Side-chain replacements in a minibinder against ribosomal protein bL21

A strand-borne lysine, offering both a charged tip and a long hydrocarbon stem, distinguished the site studied on bL21, a protein of the bacterial large ribosomal subunit. Its partner was a 93-residue minibinder. All structures and outcomes described here were computed, by modelling each complex and assessing its interface, and none was measured.

Target sequence: MKYAVIKTGGKQYKVKEGDVIEVDRLSEKGQKIVFDEVLLSVTDSTVKIGKPKIANGKVEAQLINNTRGEKIRVSKFKAKVRYRKTTGFRANLTKVKITKII

Starting binder sequence: GKKIFKVRADFDPDDVKANKRGSLLLPLPQDRKGKGEKDAYIVATPLYDAKKDEVTLDFDFILQDDNGNATIKTQTKTIPLKDLGKEIVLEVN

Computed backbone of the complex, before any changes:
Amino acid sequence: MKYAVIKTGGKQYKVKEGDVIEVDRLSEKGQKIVFDEVLLSVTDSTVKIGKPKIANGKVEAQLINNTRGEKIRVSKFKAKVRYRKTTGFRANLTKVKITKII
Amino acid sequence: GKKIFKVRADFDPDDVKANKRGSLLLPLPQDRKGKGEKDAYIVATPLYDAKKDEVTLDFDFILQDDNGNATIKTQTKTIPLKDLGKEIVLEVN
């Protein structure tokens, strides 16, 4: 069994080759994405643990798209306002397919 | 031997409800009296079931020996969404 735990956008993801995941919007540099903040790498009987990250650890991914996530209702409190305004908020996301764990 | 772990995984409930594949890696210090087990780590991964409003947590227990070899044991635990973030007691053989 081969997987890695990466950290991006302040969140951690357990990923395997072939996985499709959505992460917080990345700065795009083309179709190939490289995650270099690898916290854990598991290969059959071998585990590498980062302290805090694995030296020279990389997870390669292919960009699928950049999207806005589901519209989220955000309630705002306004004193003395008789209406409740719901601000349309969408998380900016990047969808990637994991291609290689190094 | 049997080991008891108390785990608190601080997942964002909105991400869990959207099944955004967030995971947590938790280093867990443990008693070093075991058979060369040096470190224990947990990778916790939530999966939301909207029909039941429940979260199934997959725990990968990674028990590393002195040579860097690892044994991986898995457990699952299903809890109501409202209990997400509370301490969970896990028993690993």
């Amino acid at each position: 069994m081969k997987y890695a735990v990466i950290k991006t956008g302040g969140k951690q993801y357990k990923v395997k080759e072939g996985d499709v995941i959505e992460v917080d919007r990345l700065s795009e540099k083309g179709q190939k994405i490289v995650f270099d903040e690898v916290l854990l790498s598991v290969t059959d009987s071998t585990v590498k643990i980062g302290k805090p990250k694995i030296a020279n650890g990389k997870v390669e991914a292919q960009l699928i798209n950049n999207t806005r996530g589901e519209k989220i209702r955000v309630s705002k409190f306004k004193a003395k306002v008789r209406y409740r305004k719901t601000t349309g908020f969408r998380a900016n996301l990047t969808k990637v397919k994991i291609t290689k764990i190094i | 031997g049997k080991k008891i772990f108390k785990v608190r995984a601080d997942f964002d409930p909105d991400d869990v409800k959207a099944n955004k594949r967030g995971s947590l890696l938790l280093p867990l210090p443990q008693d070093r009296k075991g058979k060369g087990e040096k470190d224990a780590y947990i990778v916790a991964t939530p999966l939301y079931d909207a029909k039941k409003d429940e979260v199934t947590l997959d725990f990968d227990f990674i028990l590393q020996d002195d040579n860097g070899n690892a044994t991986i044991k898995t457990q699952t635990k299903t809890i109501p969404l409202k209990d997400l973030g509370k301490e969970i007691v896990l028993e690993v053989n």

In the starting model that lysine, target K14, formed a salt bridge with binder D60, while binder D15 paired with target K11. A binder loop containing R21, S23 and L25 ran beside target Q12 to K14, and the binder's strands covered hydrophobic target residues including V5, L40, V47 and I49.

The predicted consequence of L25A for complex formation was a loss relative to the starting design. In the binder loop, L25 had packed against target L39 and L40 and hydrogen-bonded through its backbone to target Q12. The alanine design could not be placed reliably, suggesting that this arrangement of the loop relied on the reach of the leucine.

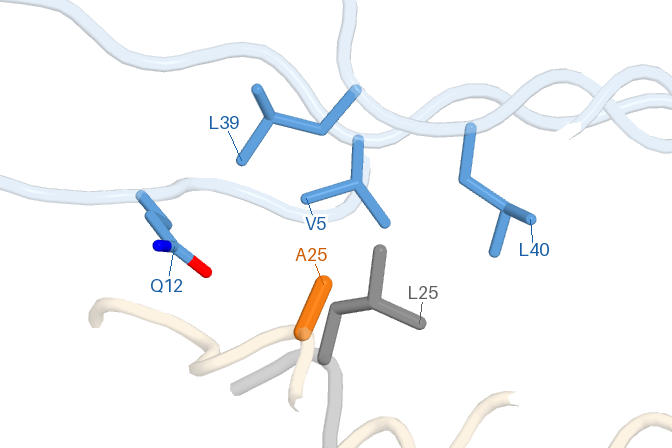
Binder replacement L25A, with the old side chain in gray, the new one in orange, and target V5, Q12, L39 and L40 in blue. Dashes in these pictures mark polar contacts in a single prediction; a bond that most other predictions lack is treated as absent in the text.

When N69H was put into the binder's fifth strand, predicted affinity held about level. The asparagine had only grazed target S45, and the histidine made no lasting contact, as might be expected at the edge of an interface. Binder V43 lost its packing against target K14 at no evident cost, and the starting design was kept.

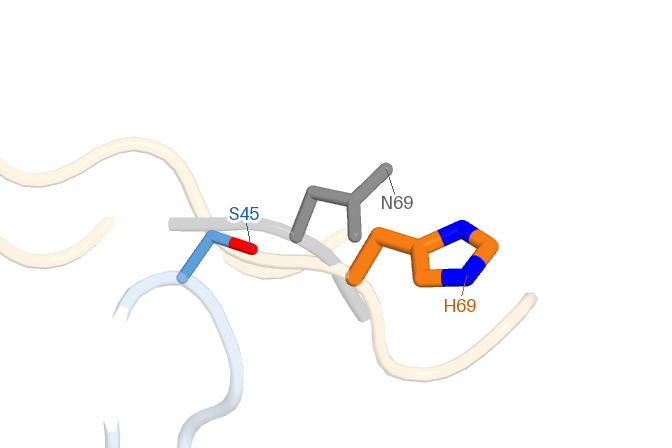
Binder replacement N69H beside target S45.

The design combining R21K, G22S and L25E in the loop was predicted to be worse, and it had no dependable pose. Binder R21 had formed a salt bridge with target D19 and rested on target I21, while binder G22 had brushed target Q12 and Y13. A charge in place of the leucine facing target L39 and L40 was a plausible cause, though the replacements could not be separated.

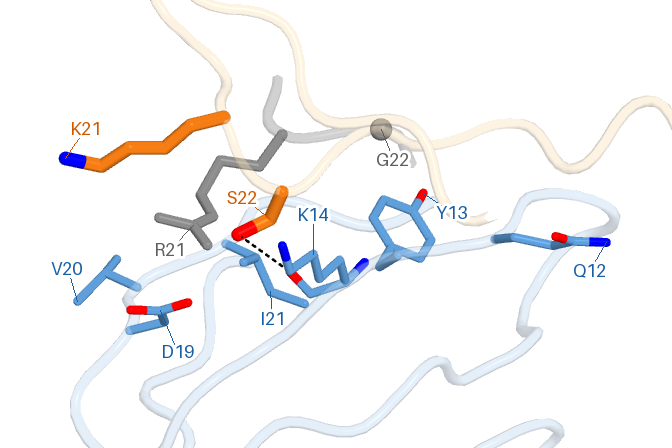
Binder replacements R21K and G22S with target Q12, Y13, D19 and I21.

For S23P, L25A and A70F together, the computed result was a large loss of binding. Binder S23 in the loop and A70 in the fifth strand had made main-chain hydrogen bonds with target Q12 and S45, respectively. Proline lacks an amide hydrogen and phenylalanine needs far more room than alanine, so either may have added to the cost of L25A, but no trustworthy pose emerged to show it.

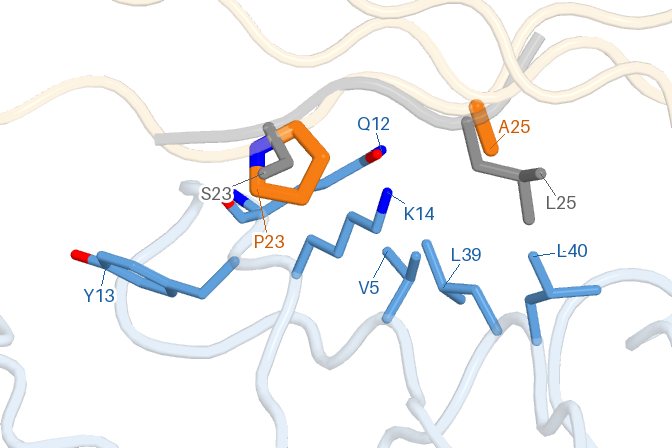
Binder replacements S23P and L25A with target Q12, Y13, K14, L39 and L40.

With R21D, P27L and Q64I in the binder, predicted affinity rose, and this became the best design so far. In the loop, D21 gave up the salt bridge to target D19, stayed against target I21 and hydrogen-bonded to the backbone of target E22. In the second strand, where proline had made no steady contact, L27 packed against target L39 and formed a backbone hydrogen bond to target Q12. In the fourth strand, I64 exchanged a hydrogen bond to the backbone of target V47 for packing against target I49.

The binder also shifted. Its S23 moved its main-chain pairing from target Q12 to K14, and its L25 now lay against target V5 and Q12 to K14. The added hydrophobic contact and the realigned loop may both have helped, but no single replacement could be credited, and all three were carried forward.

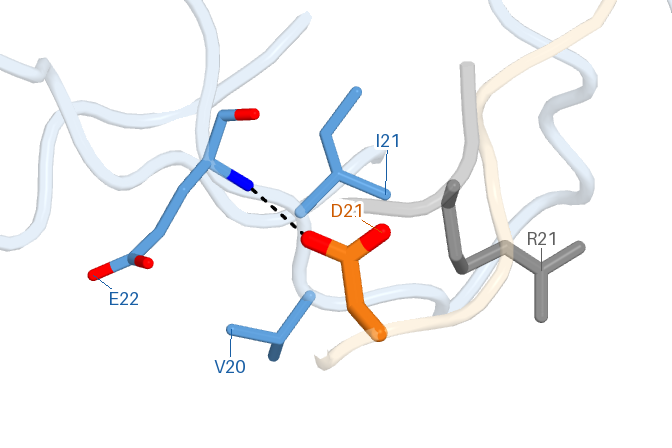
Binder replacement R21D with target V20, I21 and E22, the old binder overlaid on the new pose.

L25Q, D60F and I62V together were computed to be far worse than the best design so far. Besides its salt bridge to target K14, D60 in the binder's fourth strand had hydrogen-bonded to target Y3, and nearby binder I62 had covered target L40 and V47. The design found no reliable placement, which could reflect the lost charge, the shorter side chain at 62 or a polar group beside target V5.

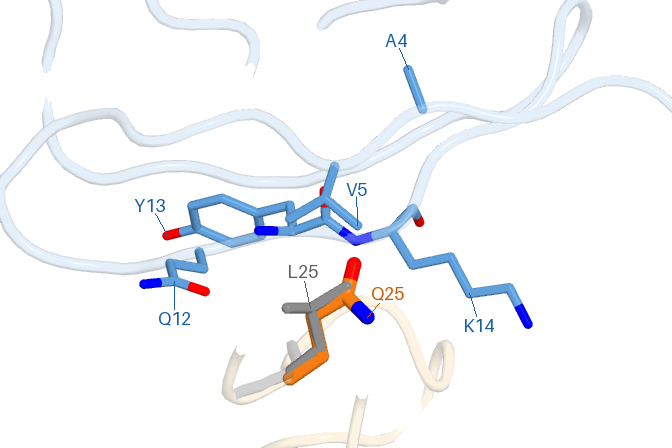
Binder replacement L25Q with target V5, Q12, Y13 and K14.

The modelled effect of D15Q, D21L and D60L on complex formation was a large loss, with no credible pose. These replacements removed the carboxylates that had engaged target K11, the backbone of target E22, and target Y3 and K14. Those polar links probably helped to position the binder, although their shares could not be read from this design.

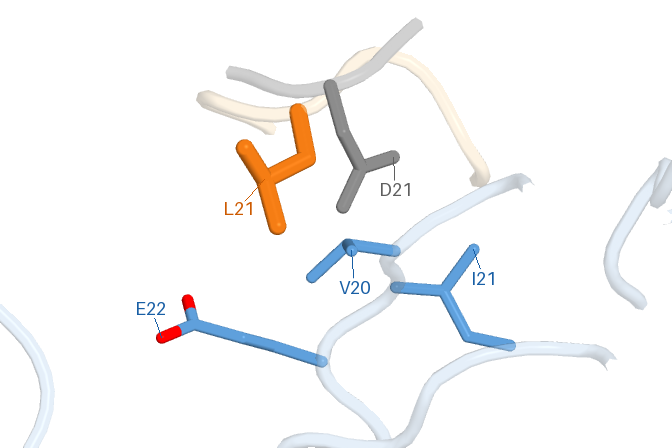
Binder replacement D21L with target V20, I21 and E22.

When D15Q alone was introduced into the binder's first helix, predicted affinity fell sharply. The aspartate had packed against target K11 and formed a salt bridge with it, whereas glutamine scarcely touched the lysine. Since glutamine is polar but neutral, the negative charge appeared to be what this position supplied.

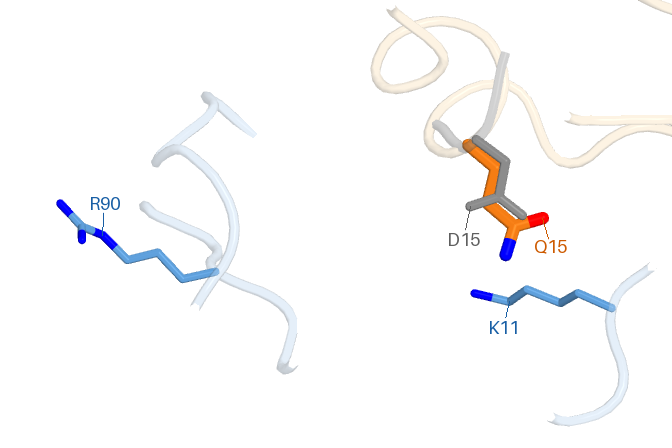
Binder replacement D15Q with target K11 and R90.

For D21L alone, the prediction was a worse design. Aspartate had rested on target I21 and bonded to the backbone of target E22, but leucine only skimmed target Y13 and I21. The pose moved, and although binder I72 gained packing against target V42, binder S23 lost its main-chain pairing with target K14. The aspartate's hydrogen bond may therefore have kept the loop aligned.

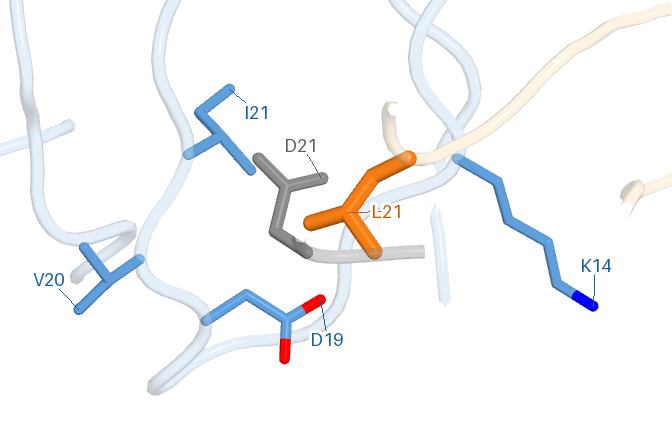
Binder replacement D21L with target K14, D19, V20 and I21, the old binder overlaid on the new pose.

Combining D15K, L25R and D60S brought a large predicted loss in complex formation. Target K11 and K14 both lost their acidic partners, and positive charges replaced binder residues lying against those lysines. Repulsion was a reasonable explanation, but the pose was too uncertain to confirm it.

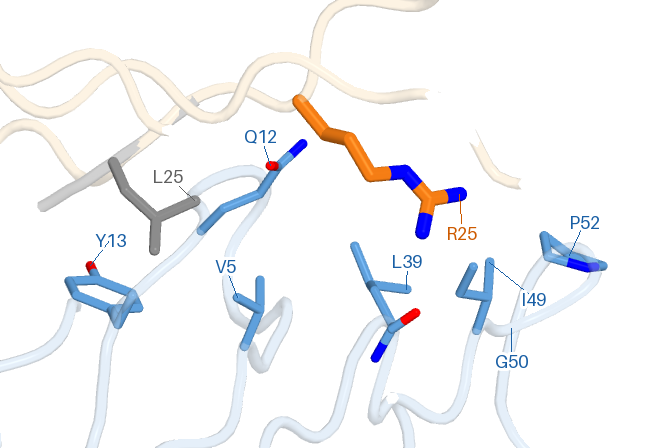
Binder replacement L25R with target V5, Q12, Y13, L39 and I49, the variant overlaid on the earlier design's pose.

When L24Y was placed in the binder loop, expected affinity stayed about the same. Leucine had leaned on target K11, while tyrosine lightly touched target Q12 and Y13. That packing seemed to contribute little, and the replacement was not retained.

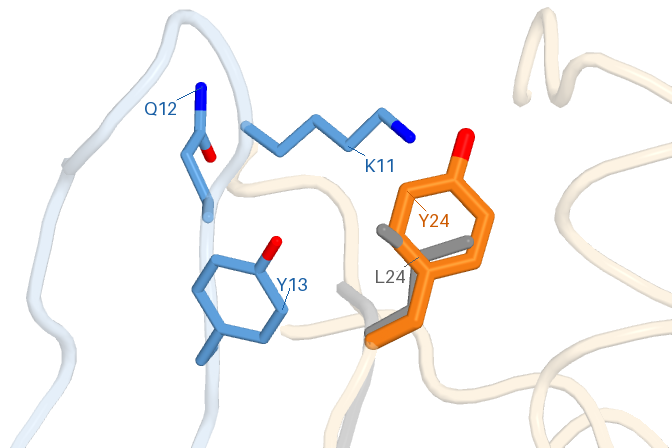
Binder replacement L24Y with target K11, Q12 and Y13.

The design carrying D15Q, L26S and D60M was predicted to be far worse and could not be positioned with confidence. Binder L26, in the second strand, had hardly met target Q12, whereas the aspartates had paired with target K11 and K14. D15Q had caused a large loss by itself, so little could be concluded about the other two replacements.

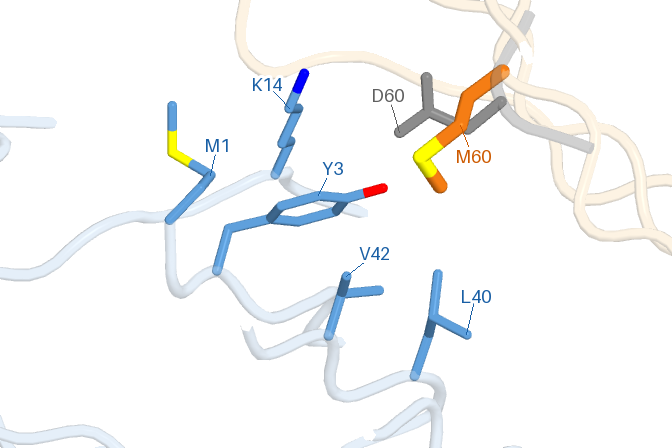
Binder replacement D60M with target Y3, K14, L40 and V42.

The computed consequence of L25Y was a large loss of binding. The leucine had sat against target V5 and Q12 to K14, its main chain paired with that of Q12. The tyrosine design gave no convincing pose, perhaps because an aromatic ring could not fit while the two backbones stayed close.

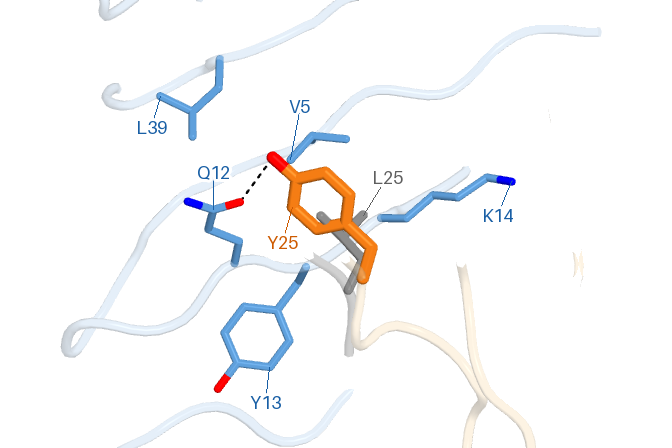
Binder replacement L25Y with target V5, Q12, Y13, K14 and L39.

With D15Y, T45Y and D60I in the binder, modelled affinity dropped steeply. Binder T45, in the third strand, had made only glancing contact with target K14, and without a reliable pose the fit of tyrosine there remained unknown. Removal of the salt bridges to target K11 and K14 again offered the simplest reading.

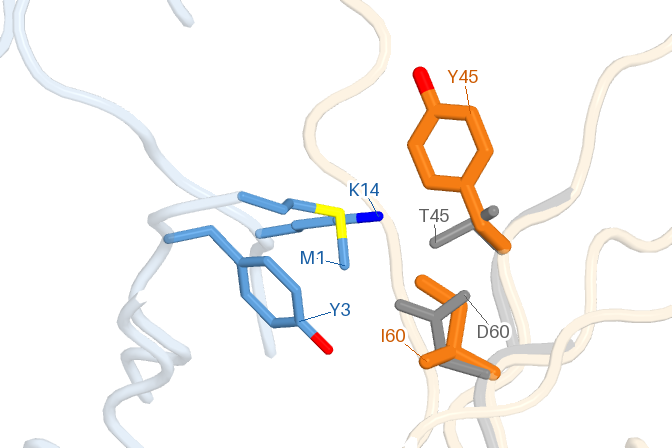
Binder replacements D60I and T45Y with target M1, Y3 and K14, the variant overlaid on the earlier design's pose.

L25R on its own was predicted to be far worse, leaving the binder's placement in doubt. A long, positively charged side chain replaced the leucine that had touched target V5 and K14. Crowding, burial of a charge or repulsion from the lysine could each have contributed.

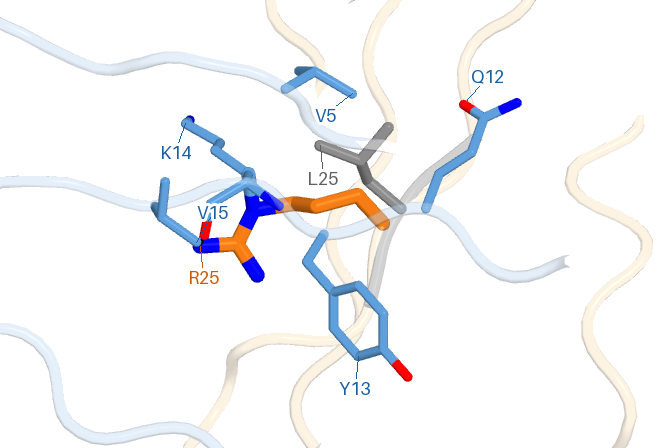
Binder replacement L25R with target V5, Q12, Y13, K14 and V15.

Made in the best design so far, L25A produced a large predicted gain in complex formation and was carried forward. Alanine kept the main-chain pairing with target Q12 and the packing against target Y13 and K14. Around it, binder L27 reached target L40, binder V43 met target V5 and binder T45 settled against target K14, although binder I64 lost its contact with target I49.

The same replacement had been unfavorable in the starting design, where L25 covered target L39 and L40. Once the loop had shifted and binder L27 could fill that role, a small residue at 25 probably allowed the surrounding surfaces to close. This reading also fitted the poor results with tyrosine, arginine and glutamine.

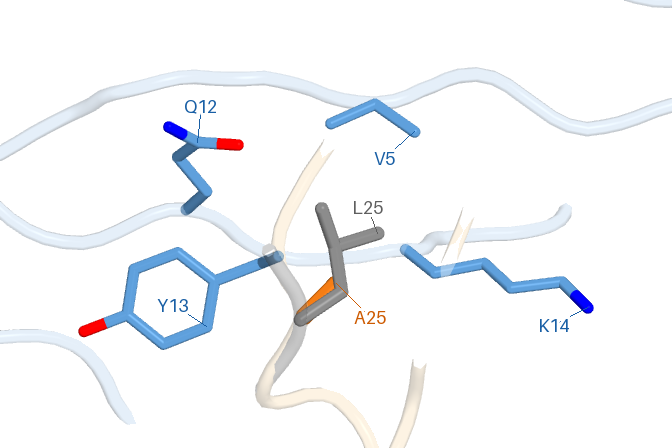
Binder replacement L25A with target V5, Q12, Y13 and K14.

When V43Y was then put into the binder's third strand, predicted affinity fell. Tyrosine preserved the valine's contact with target V5 and added one with target L40, but the pose shifted. Binder I62 and I64 gained packing against target I49, while binder L27 lost target L39 and L40 and binder A25 lost target K14. The ring appeared to displace more useful contacts than it supplied, and valine was kept.

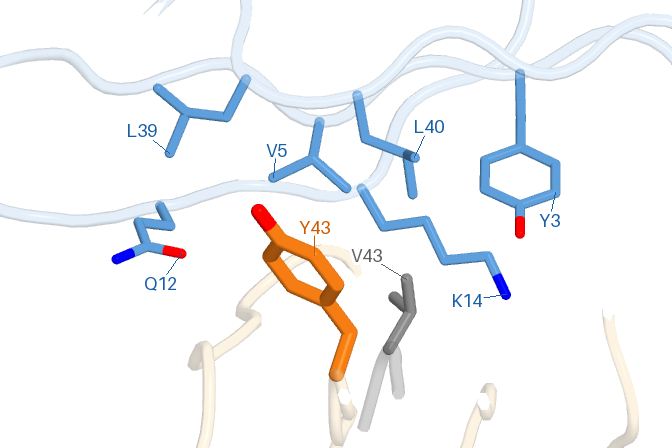
Binder replacement V43Y with target V5, K14, L39 and L40.

The best design overall carried R21D, L25A, P27L and Q64I. It was predicted to bind far better than the starting design, and its interface was modelled with confidence.

Final binder sequence: GKKIFKVRADFDPDDVKANKDGSLALLLPQDRKGKGEKDAYIVATPLYDAKKDEVTLDFDFILIDDNGNATIKTQTKTIPLKDLGKEIVLEVN

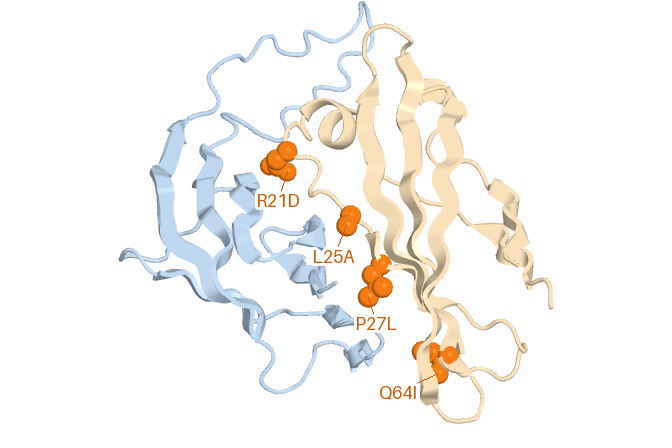
The whole final complex, with the target in pale blue, the binder in pale orange and the side chains that differ from the start as orange spheres.

Taken together, the predictions favored a binder that met the target's lysines with acidic side chains: D15 against target K11, and D60 against target K14 and Y3. The evidence was firmer for D15, since D60 was only ever replaced alongside other residues. They also favored a loop paired closely with the target's backbone, through binder S23 to target K14 and binder A25 to target Q12, with the side chain of binder D21 bonded to the backbone of target E22.

The target's hydrophobic surface was best served in the models by moderately sized aliphatic residues, with binder L27 on target L39 and L40, binder V43 on target V5, and binder I62 on target L40 and V47. Binder positions 24 and 69 tolerated the replacements tried. The predictions argued against removing the charge at binder position 15, placing leucine at 21 or an aromatic ring at 43, and putting a bulky or charged residue at 25, where alanine was preferred only after the loop had realigned.